Substitutions in a nanobody against TsaC1/TsaC2

The target is 4-formylbenzenesulfonate dehydrogenase TsaC1/TsaC2: MFDLNGKVALVTGGASGIGLAISKTFARQGAQVHILELNAELAQQVAEEISKEGGKAQAHSVDISKQADVVKVIDAIAAEQQINILVNNAGIAHIGKADTTSESDFDRIYNVNIKGVYNCLFATIPHLKANGGGVILNMASIAATVGIPDRFAYSTAKGAVYSMTLSVARDYLGENIRCNSISPARVHTPFVDGFISKTYPGKEAEMFEKLSKTQPIGRMAKPEEIGALALYLCSDEAGFITGCDYLIDGGFEKLNN

The starting nanobody, numbered sequentially along the chain: EVQLVESGGGLVQPGGSLRLSCAASGFTISSAFMAWFRQAPGKEREFVAESDTDGDTSYGASVVGRFTMSRDDSKNTVYLQMNSLRAEDTAVYYCAAIFLDFGGFGFDYWGQGTLVTVSS

In silico complex, binder last:
């Protein structure tokens, strides 16, 4: 069940955080994972870790904001293997309001979080069509649908990703392509641990508990929980699911009353 | 653009008091963990105080009982009231705004610092 043997998956931002959990989960279920990552060294390290565990992974250094480079990498992969799954996970965050976000910061968020997703869709969908179908998963956020203070550029971008999911799902129904999104709240990654240690030496447990309580369930998500949902949505068992956003937020959006 | 501007530093005698201010712009202070740090000459930066997103405060062991952190949301400003000052409190005091975002990203922003000198 949830078997990805014989599947080829592209995971953007697949070397860290949620993307790492997705890459490892897919590889454990038999997928060939192509990690598209800006940091070449980190991506190669993760590919080696997956291989040591008996999985299949290959690292690709690419800036997803650059369409020509994305097309080149994805076309090279498609020349060797039939691509089945695209996971759009890469993104960057930003703090600001509409009138305090500089044009250059807005453009940077746009180029990675919006244009980067578009570039990967543009490059991959022709191959999915030629292969008779496939699956696309986009990482949205509760920021797409819940007003979060001081997240203007980030929330705008995640709203765009939410809309792209619907547009792609609708337009490619006849092509046997499913497209869905996942909307997490806070996720406990090693970056969170490192940041807490930097900021609160000697008080790490107290800060961790405060962050955990921001979700009504009383904890942050583990990256592996997001990976498990991603696995399901990209598996044959989810064949009736398309055009959906899957909230995985410990009750943040609907139960913070 | 996130900016933090410290003020209120200066020269004070041992046993005296001083109030530091940190005016924030580009974000709402209740969205961040607001903190004070200090760095004495030749020493590493030391945690002084923090106020979390709920307004709860905590303090470093060297200042607990003497320093009080507070905030004024209407002015988007945090304060550090420093009482019973000692020579070892001499340092540049930095305000920081610390964000932990969804998806595991973290950001910190720092002011330029304000000098506090405690001497006879």
């Amino acid at each position: 069940m949830f078997d990805l043997n014989g599947k080829v998956a592209l995971v953007t931002g697949g070397a860290s955080g949620i993307g790492l959990a997705i890459s490892k989960t897919f590889a454990r279920q038999g997928a060939q994972v192509h990690i598209l990552e800006l940091n070449a060294e980190l991506a190669q390290q993760v590919a080696e870790e997956i291989s040591k565990e008996g999985g299949k992974a290959q690292a690709h250094s690419v800036d997803i904001s650059k369409q020509a480079d994305v097309v080149k990498v994805i076309d090279a992969i498609a020349a060797e293997q039939q691509i089945n799954i695209l996971v759009n996970n890469a993104g960057i965050a930003h703090i600001g309001k509409a009138d305090t976000t500089s044009e250059s910061d807005f453009d940077r968020i746009y180029n990675v979080n919006i244009k980067g997703v578009y570039n990967c869709l543009f490059a991959t969908i022709p191959h999915l069509k030629a292969n008779g179908g496939g699956v696309i998963l986009n990482m949205a956020s509760i920021a797409a649908t819940v007003g979060i203070p001081d997240r203007f550029a980030y929330s705008t971008a995640k709203g765009a990703v939410y809309s792209m999911t619907l547009s792609v799902a609708r337009d490619y129904l006849g092509e046997n392509i499913r497209c869905n999104s996942i909307s997490p709240a806070r996720v406990h990654t090693p970056f969170v641990d490192g940041f807490i240690s930097k900021t609160y030496p000697g008080k790490e447990a107290e800060m961790f508990e405060k962050l955990s309580k921001t979700q009504p369930i009383g904890r942050m998500a583990k990256p592996e929980e997001i990976g498990a949902l991603a696995l399901y949505l990209c598996s044959d068992e989810a064949g009736f699911i398309t055009g959906c956003d899957y909230l995985i937020d410990g009750g943040f959006e609907k139960l913070n009353n | 653009e996130v900016q933090l501007v410290e003020s209120g530093g200066g020269l004070v005698q041992p046993g005296g008091s001083l109030r530091l201010s940190c005016a924030a712009s580009g974000f709402t202070i209740s969205s961040a963990f607001m903190a004070w740090f200090r760095q004495a000459p030749g020493k590493e930066r030391e945690f002084v105080a923090e106020s979390d997103t709920d307004g709860d405060t905590s303090y470093g062991a060297s200042v607990v009982g003497r320093f009080t952190m507070s905030r004024d949301d209407s002015k988007n400003t945090v304060y550090l009231q420093m009482n019973s000052l000692r020579a070892e409190d001499t340092a540049v005091y930095y305000c920081a705004a610390i964000f932990l975002d969804f998806g595991g990203f973290g950001f910190d922003y720092w002011g330029q610092g304000t000098l506090v000198t405690v001497s006879s």

All structures and outcomes here come from computational predictions of the interface, not from measurements.

1. We begin with p.Ser31Ile/p.Phe99Tyr. Ser31 in CDR1 hydrogen-bonds to target Asp150, and Phe99 in CDR3 lies against target Ile95. The variant is predicted to bind worse, so the starting sequence remains our working design. Tyr99 adds a hydrogen bond to target Arg151, but Ile31 cannot replace serine's, and neighboring CDR1 contacts slip, perhaps outweighing the gain.

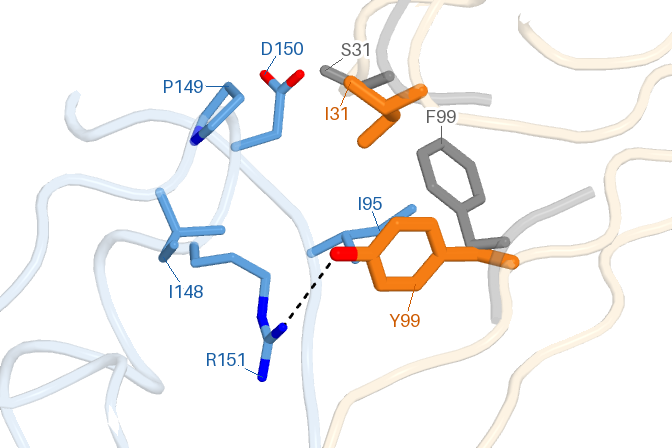
Here p.Ser31Ile/p.Phe99Tyr appears near target Ile95, Asp150 and Arg151, with old side chains gray, new ones orange and target residues blue. These views use one predicted model apiece and draw its polar contacts as dashes; a bond that most other predictions lack is treated as absent in the text.

2. In p.Asp52Tyr/p.Gly106Pro, the CDR2 aspartate starts out salt-bridged to target Lys210, while the CDR3 glycine only grazes target Phe191 and Phe195. This variant is predicted to bind better and becomes the working design. Tyr52 rests on Lys210 and hydrogen-bonds to target Glu206, while binder Asp54 picks up a salt bridge to Lys210. Pro106 nestles against target Phe191, Val192 and Phe195 and may stiffen the loop. Either substitution could be responsible.

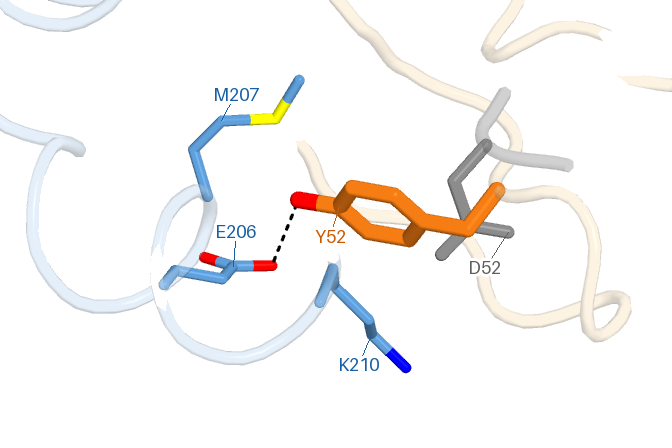
The substitution p.Asp52Tyr beside target Glu206, Met207 and Lys210.

3. Next comes p.Phe27Arg/p.Leu100Glu. Phe27 in CDR1 touches target Asp150, and Leu100 in CDR3 contacts target Arg186 and Leu211. The variant is predicted to bind far worse, with no reliable binding arrangement. Placing a charge beside the greasy Leu211 is one plausible cost.

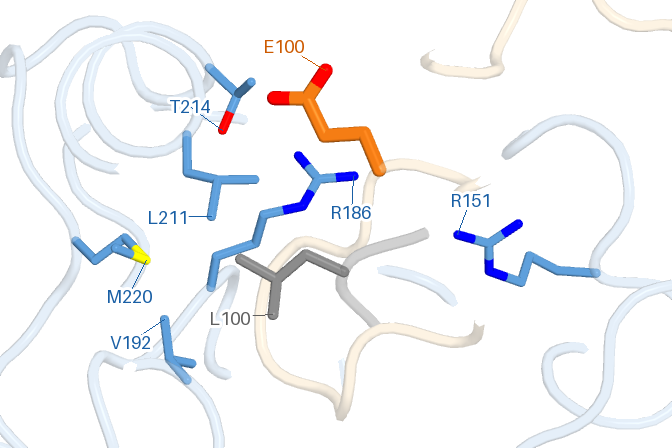
The substitution p.Leu100Glu, overlaid on the earlier design's pose, near target Arg186 and Leu211.

4. With p.Ser31Lys/p.Phe99Ile/p.Phe107Met, we replace the serine bonded to target Asp150 and two CDR3 rings lying on target Ile95, with Phe107 also reaching target Ala93. Predicted binding is much worse. Lys31 lacks the hydrogen bond, while Ile99 and Met107 keep their predecessors' partners. Flat rings may fit better here, though the contacts alone hardly explain so large a drop.

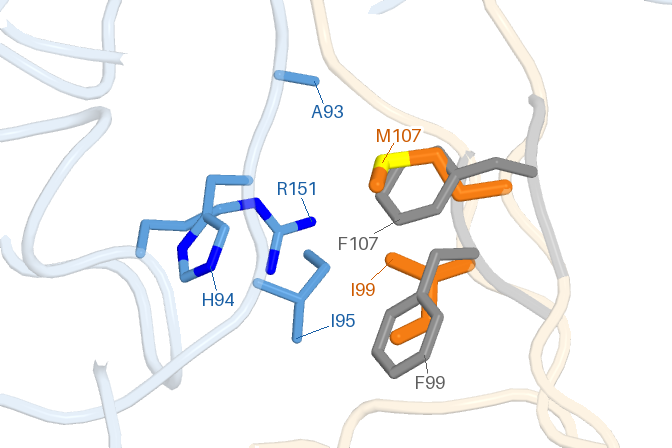
The substitutions p.Phe99Ile/p.Phe107Met near target Ala93 and Ile95.

5. Consider p.Phe33Tyr/p.Phe102Trp/p.Tyr109Val. Phe33 in CDR1 sits on target Met207, Lys210 and Leu211. In CDR3, Phe102 tucks among target Ile142, Ile148, Ala185, Arg186 and Phe252, and Tyr109 touches target Ile95. The combination is predicted to bind far worse. Tyr33 retains only Met207, Val109 has no lasting contact, and Trp102 lies against target Arg151 instead, suggesting that it is too large for the pocket.

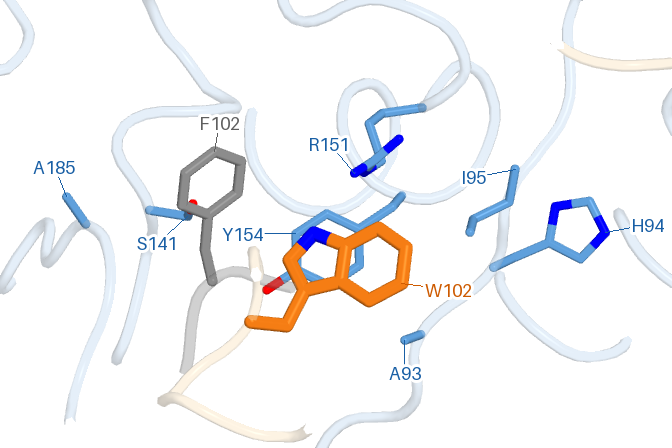
The substitution p.Phe102Trp with target Arg151, Tyr154 and Ala185.

6. The variant p.Phe99Leu/p.Phe102Ile/p.Asp108Tyr changes CDR3 where it meets target Ile95, the Ile142 pocket and Phe195, respectively. It too is predicted to bind much worse, and its placement is uncertain. Leucine and isoleucine remain hydrophobic, so shape may matter, although the bulky Tyr108 could also be to blame.

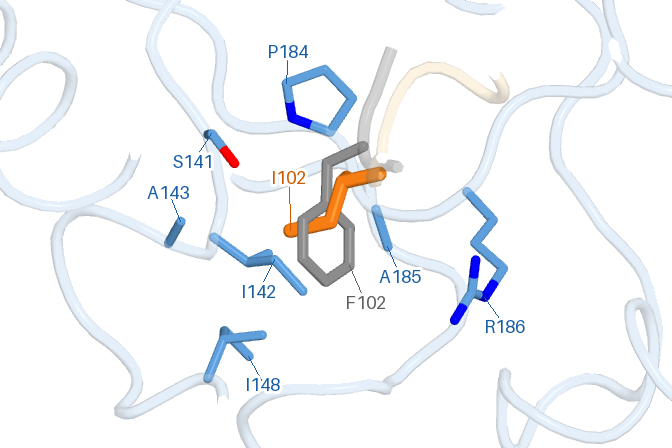
The substitution p.Phe102Ile among target Ile142, Ile148 and Arg186.

7. Now take p.Phe33Trp/p.Asp56His. Phe33 rests on the target helix bearing Met207 and Leu211, and Asp56 in CDR2 pairs with target Lys210. The prediction is far worse binding, without a dependable model of the complex. Tryptophan may crowd the helix, and histidine gives up the negative charge.

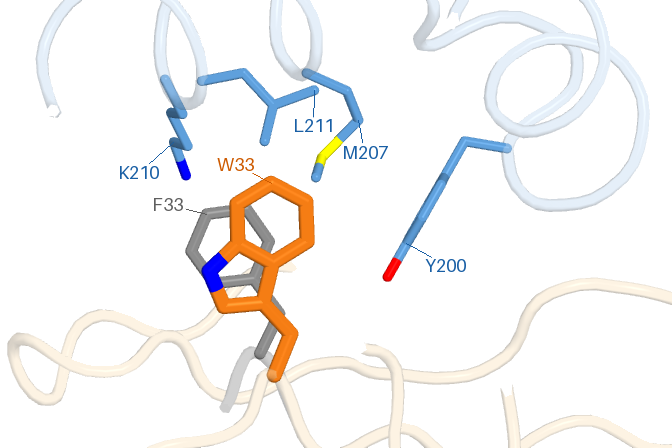
The substitution p.Phe33Trp beside target Met207, Lys210 and Leu211.

8. In p.Ser31Ala/p.Phe33Pro/p.Ser58Gly, we alter Phe33 on that helix, Ser31 bonded to target Asp150, and CDR2's Ser58, bonded to target Lys203 and Glu206. This variant is predicted to bind far worse and finds no convincing orientation. Removing both hydroxyls and an aromatic ring probably leaves too little grip.

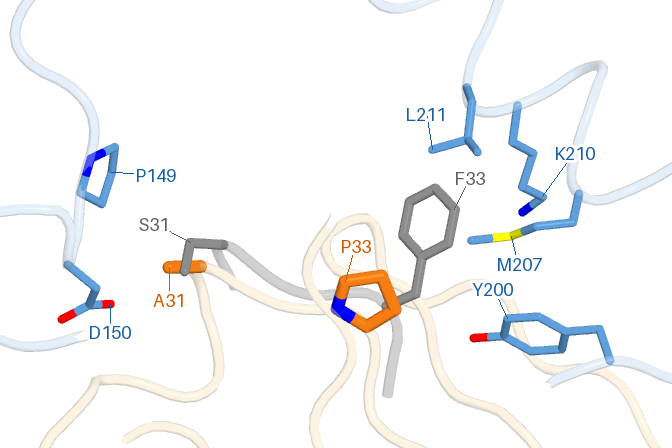
The substitutions p.Ser31Ala/p.Phe33Pro near target Asp150, Met207 and Leu211.

9. We turn to p.Tyr52Asp/p.Gly103Lys/p.Phe105Gln. Tyr52 contacts target Glu206 and Lys210; in CDR3, Gly103 skims target Ile18 and Ala185, and Phe105 leans on target Phe191. Binding is predicted to be much worse. Asp52 regains its salt bridge, but Gln105 has no stable partner. Lys103 reaches Ile18 and the backbone of target Asn89, yet lands near target Lys158, where like charges probably repel.

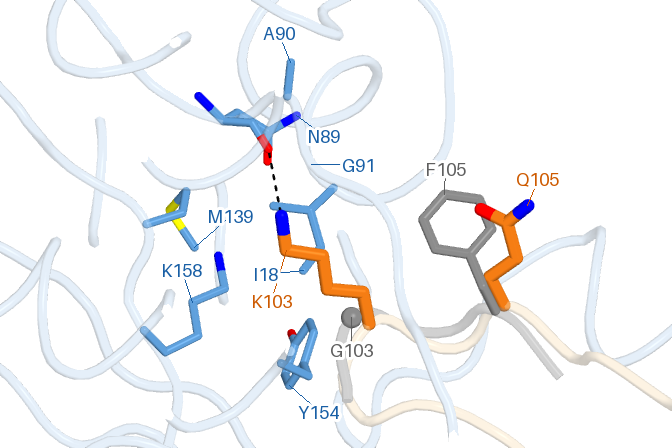
The substitutions p.Gly103Lys/p.Phe105Gln with target Ile18, Asn89 and Lys158.

10. The pair p.Tyr52Trp/p.Phe102Glu replaces the tyrosine bonded to target Glu206 and the ring in the target's Ile142 pocket. It is predicted to bind far worse, with no trustworthy placement. Tryptophan lacks tyrosine's hydroxyl, and a carboxylate likely suits the largely hydrophobic pocket poorly.

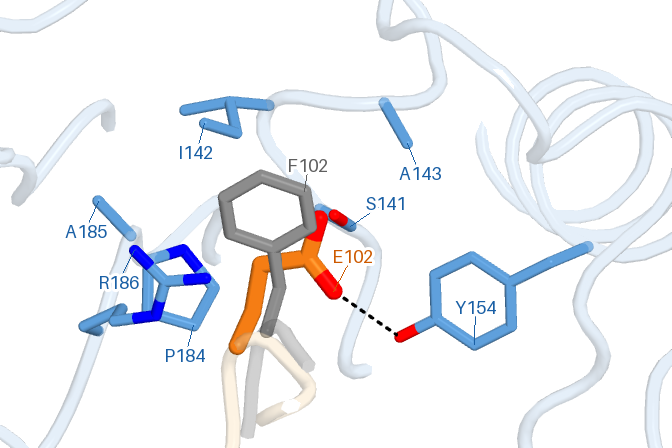
The substitution p.Phe102Glu near target Ile142, Ala185 and Arg186.

11. In p.Asp54Glu/p.Asp101Lys/p.Tyr109Asn, the original aspartates in CDR2 and CDR3 pair with target Lys210 and Arg151, respectively, and Tyr109 touches target Ile95. Again the variant is predicted to bind much worse, and its position is unresolved. Reversing the charge beside Arg151 is a likely contributor, as is losing the ring on Ile95.

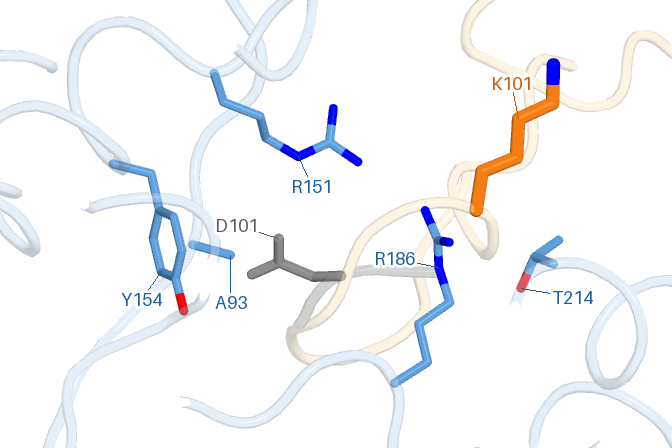
The substitution p.Asp101Lys, overlaid on the earlier design's pose, near target Ala93 and Arg151.

12. Next is p.Gly26Arg/p.Ile98Leu/p.Phe105Asp. Gly26 in CDR1 brushes target Thr100, while CDR3's Ile98 and Phe105 contact target Phe195 and Phe191, respectively. Predicted binding is far worse. Arg26 meets Thr100, Leu98 adds target Tyr200, and Asp105 stays on Phe191, probably a poor neighbor for a charge. Binder Asp54 and Asp56 also lose their bridges to target Lys210, although Glu50 gains one.

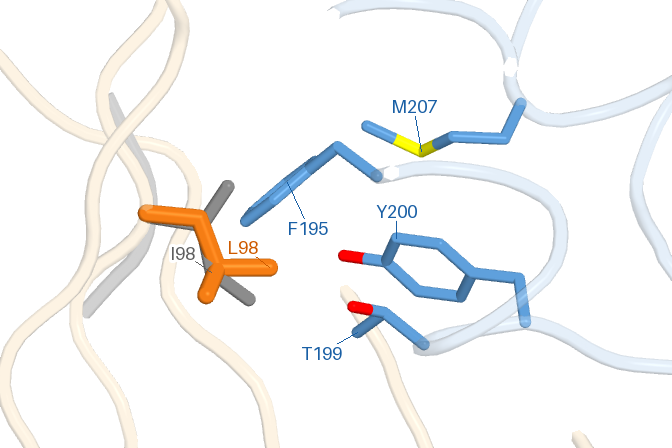
The substitution p.Ile98Leu beside target Phe195 and Tyr200.

13. With p.Tyr59Trp/p.Gly104Trp, we change two residues that hydrogen-bond through their backbones: CDR2's Tyr59 to target Lys203, and CDR3's Gly104 to target Thr189. The variant is predicted to bind worse. Trp59 keeps its bond, but Trp104 loses its own and merely grazes target Tyr154. The loop may need glycine's small size or flexibility here.

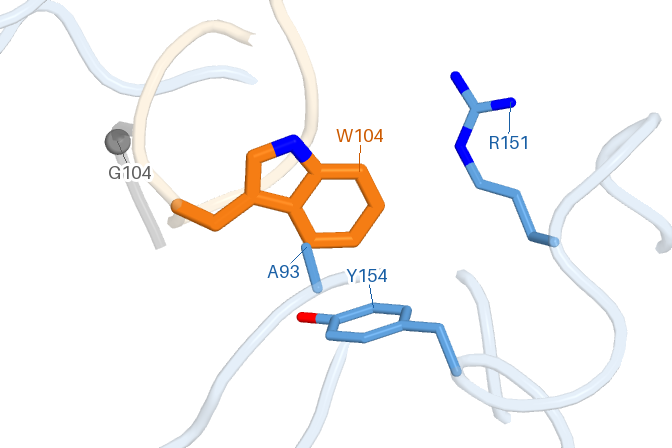
The substitution p.Gly104Trp near target Tyr154, with the old binder overlaid on the new pose.

14. The variant p.Leu100Phe/p.Gly103Glu/p.Asp108Ala lies entirely in CDR3. Leu100 contacts target Arg186 and Leu211, Gly103 makes only glancing contact, and Asp108 touches target Phe195. It is predicted to bind better and becomes the working design. Phe100 keeps the backbone bond to Arg186 and spreads across target Val192, Phe195, Ile196, Met207 and Leu211. Glu103 hydrogen-bonds to target Tyr154 and pairs with Lys158, the charge that lysine faced earlier. Ala108 stays on Phe195. Fuller packing and matched charge probably help, but we cannot separate their contributions.

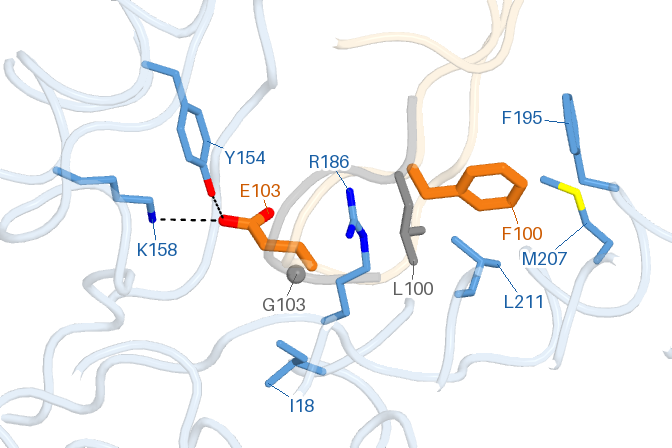
The substitutions p.Leu100Phe/p.Gly103Glu with target Tyr154, Lys158, Phe195 and Leu211.

15. From there we try p.Gly104Asn/p.Phe105Ile. Gly104 bonds to target Thr189, and Phe105 now touches target Ser16 and Phe191. The result is predicted to bind worse. Ile105 keeps only Phe191, and Asn104, like tryptophan before it, loses the backbone bond, again suggesting a preference for glycine.

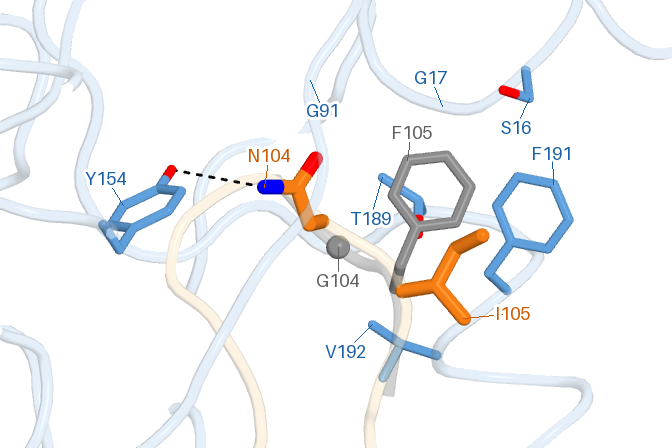
The substitutions p.Gly104Asn/p.Phe105Ile near target Ser16, Thr189 and Phe191.

16. In p.Phe33Pro/p.Pro106Asp, the ring starts on target Met207 and Leu211, and the proline on target Phe191, Val192 and Phe195. This variant is predicted to bind far worse. Pro33 makes no sustained contact and Asp106 retains only Phe195, so lost hydrophobic packing is the likely cause.

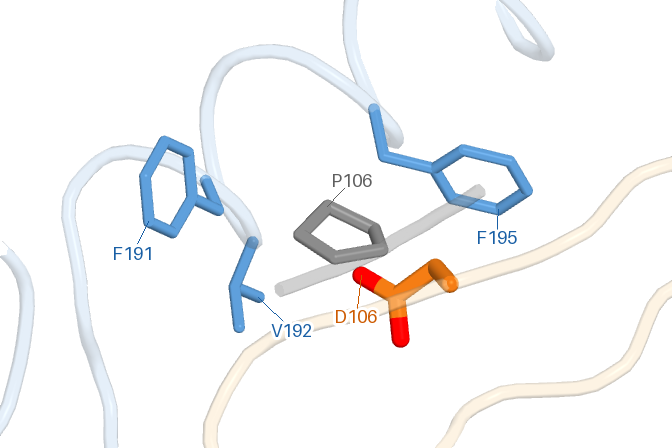
The substitution p.Pro106Asp beside target Phe191, Val192 and Phe195.

The best design is therefore variant 14, carrying p.Asp52Tyr/p.Leu100Phe/p.Gly103Glu/p.Gly106Pro/p.Asp108Ala. It is predicted to bind far better than the start, with moderate confidence in the modelled interface.

Its sequence is: EVQLVESGGGLVQPGGSLRLSCAASGFTISSAFMAWFRQAPGKEREFVAESYTDGDTSYGASVVGRFTMSRDDSKNTVYLQMNSLRAEDTAVYYCAAIFFDFEGFPFAYWGQGTLVTVSS

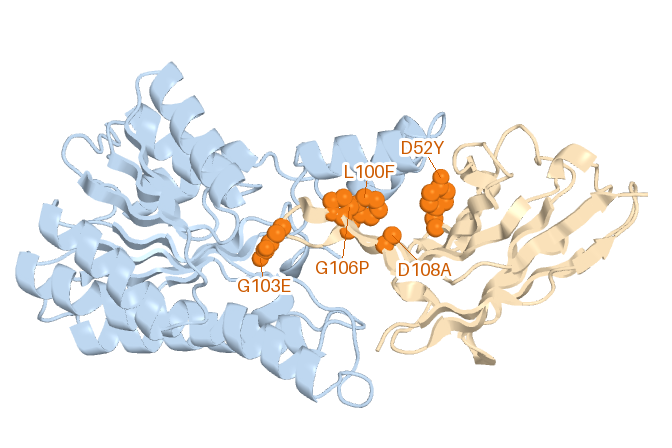
The final complex, with the target pale blue, the binder pale orange and side chains that differ from the start as orange spheres.

So what does this target want? Because substitutions came in groups, each preference is an inference. The predictions favor a hydrophobic CDR3, with binder Phe102 in the Ile142 pocket, Phe100 between target Phe195 and Leu211, Phe105 and Pro106 on target Phe191, and aromatic residues at 99, 107 and 109 around target Ile95. Binder Phe33 adds packing on target Met207 and Leu211.

They also favor complementary polar groups: binder Glu103 facing target Lys158, Asp54 and Asp56 facing Lys210, the hydroxyls of Tyr52 and Ser58 near Glu206, and Ser31 at Asp150. The binder should keep Gly104 for its backbone bond, while a small alanine suffices at 108. The changes to avoid are positive charge at 101 or 103, acids at 100, 102, 105 or 106, and replacing Phe33 or Phe102, even with another aromatic ring.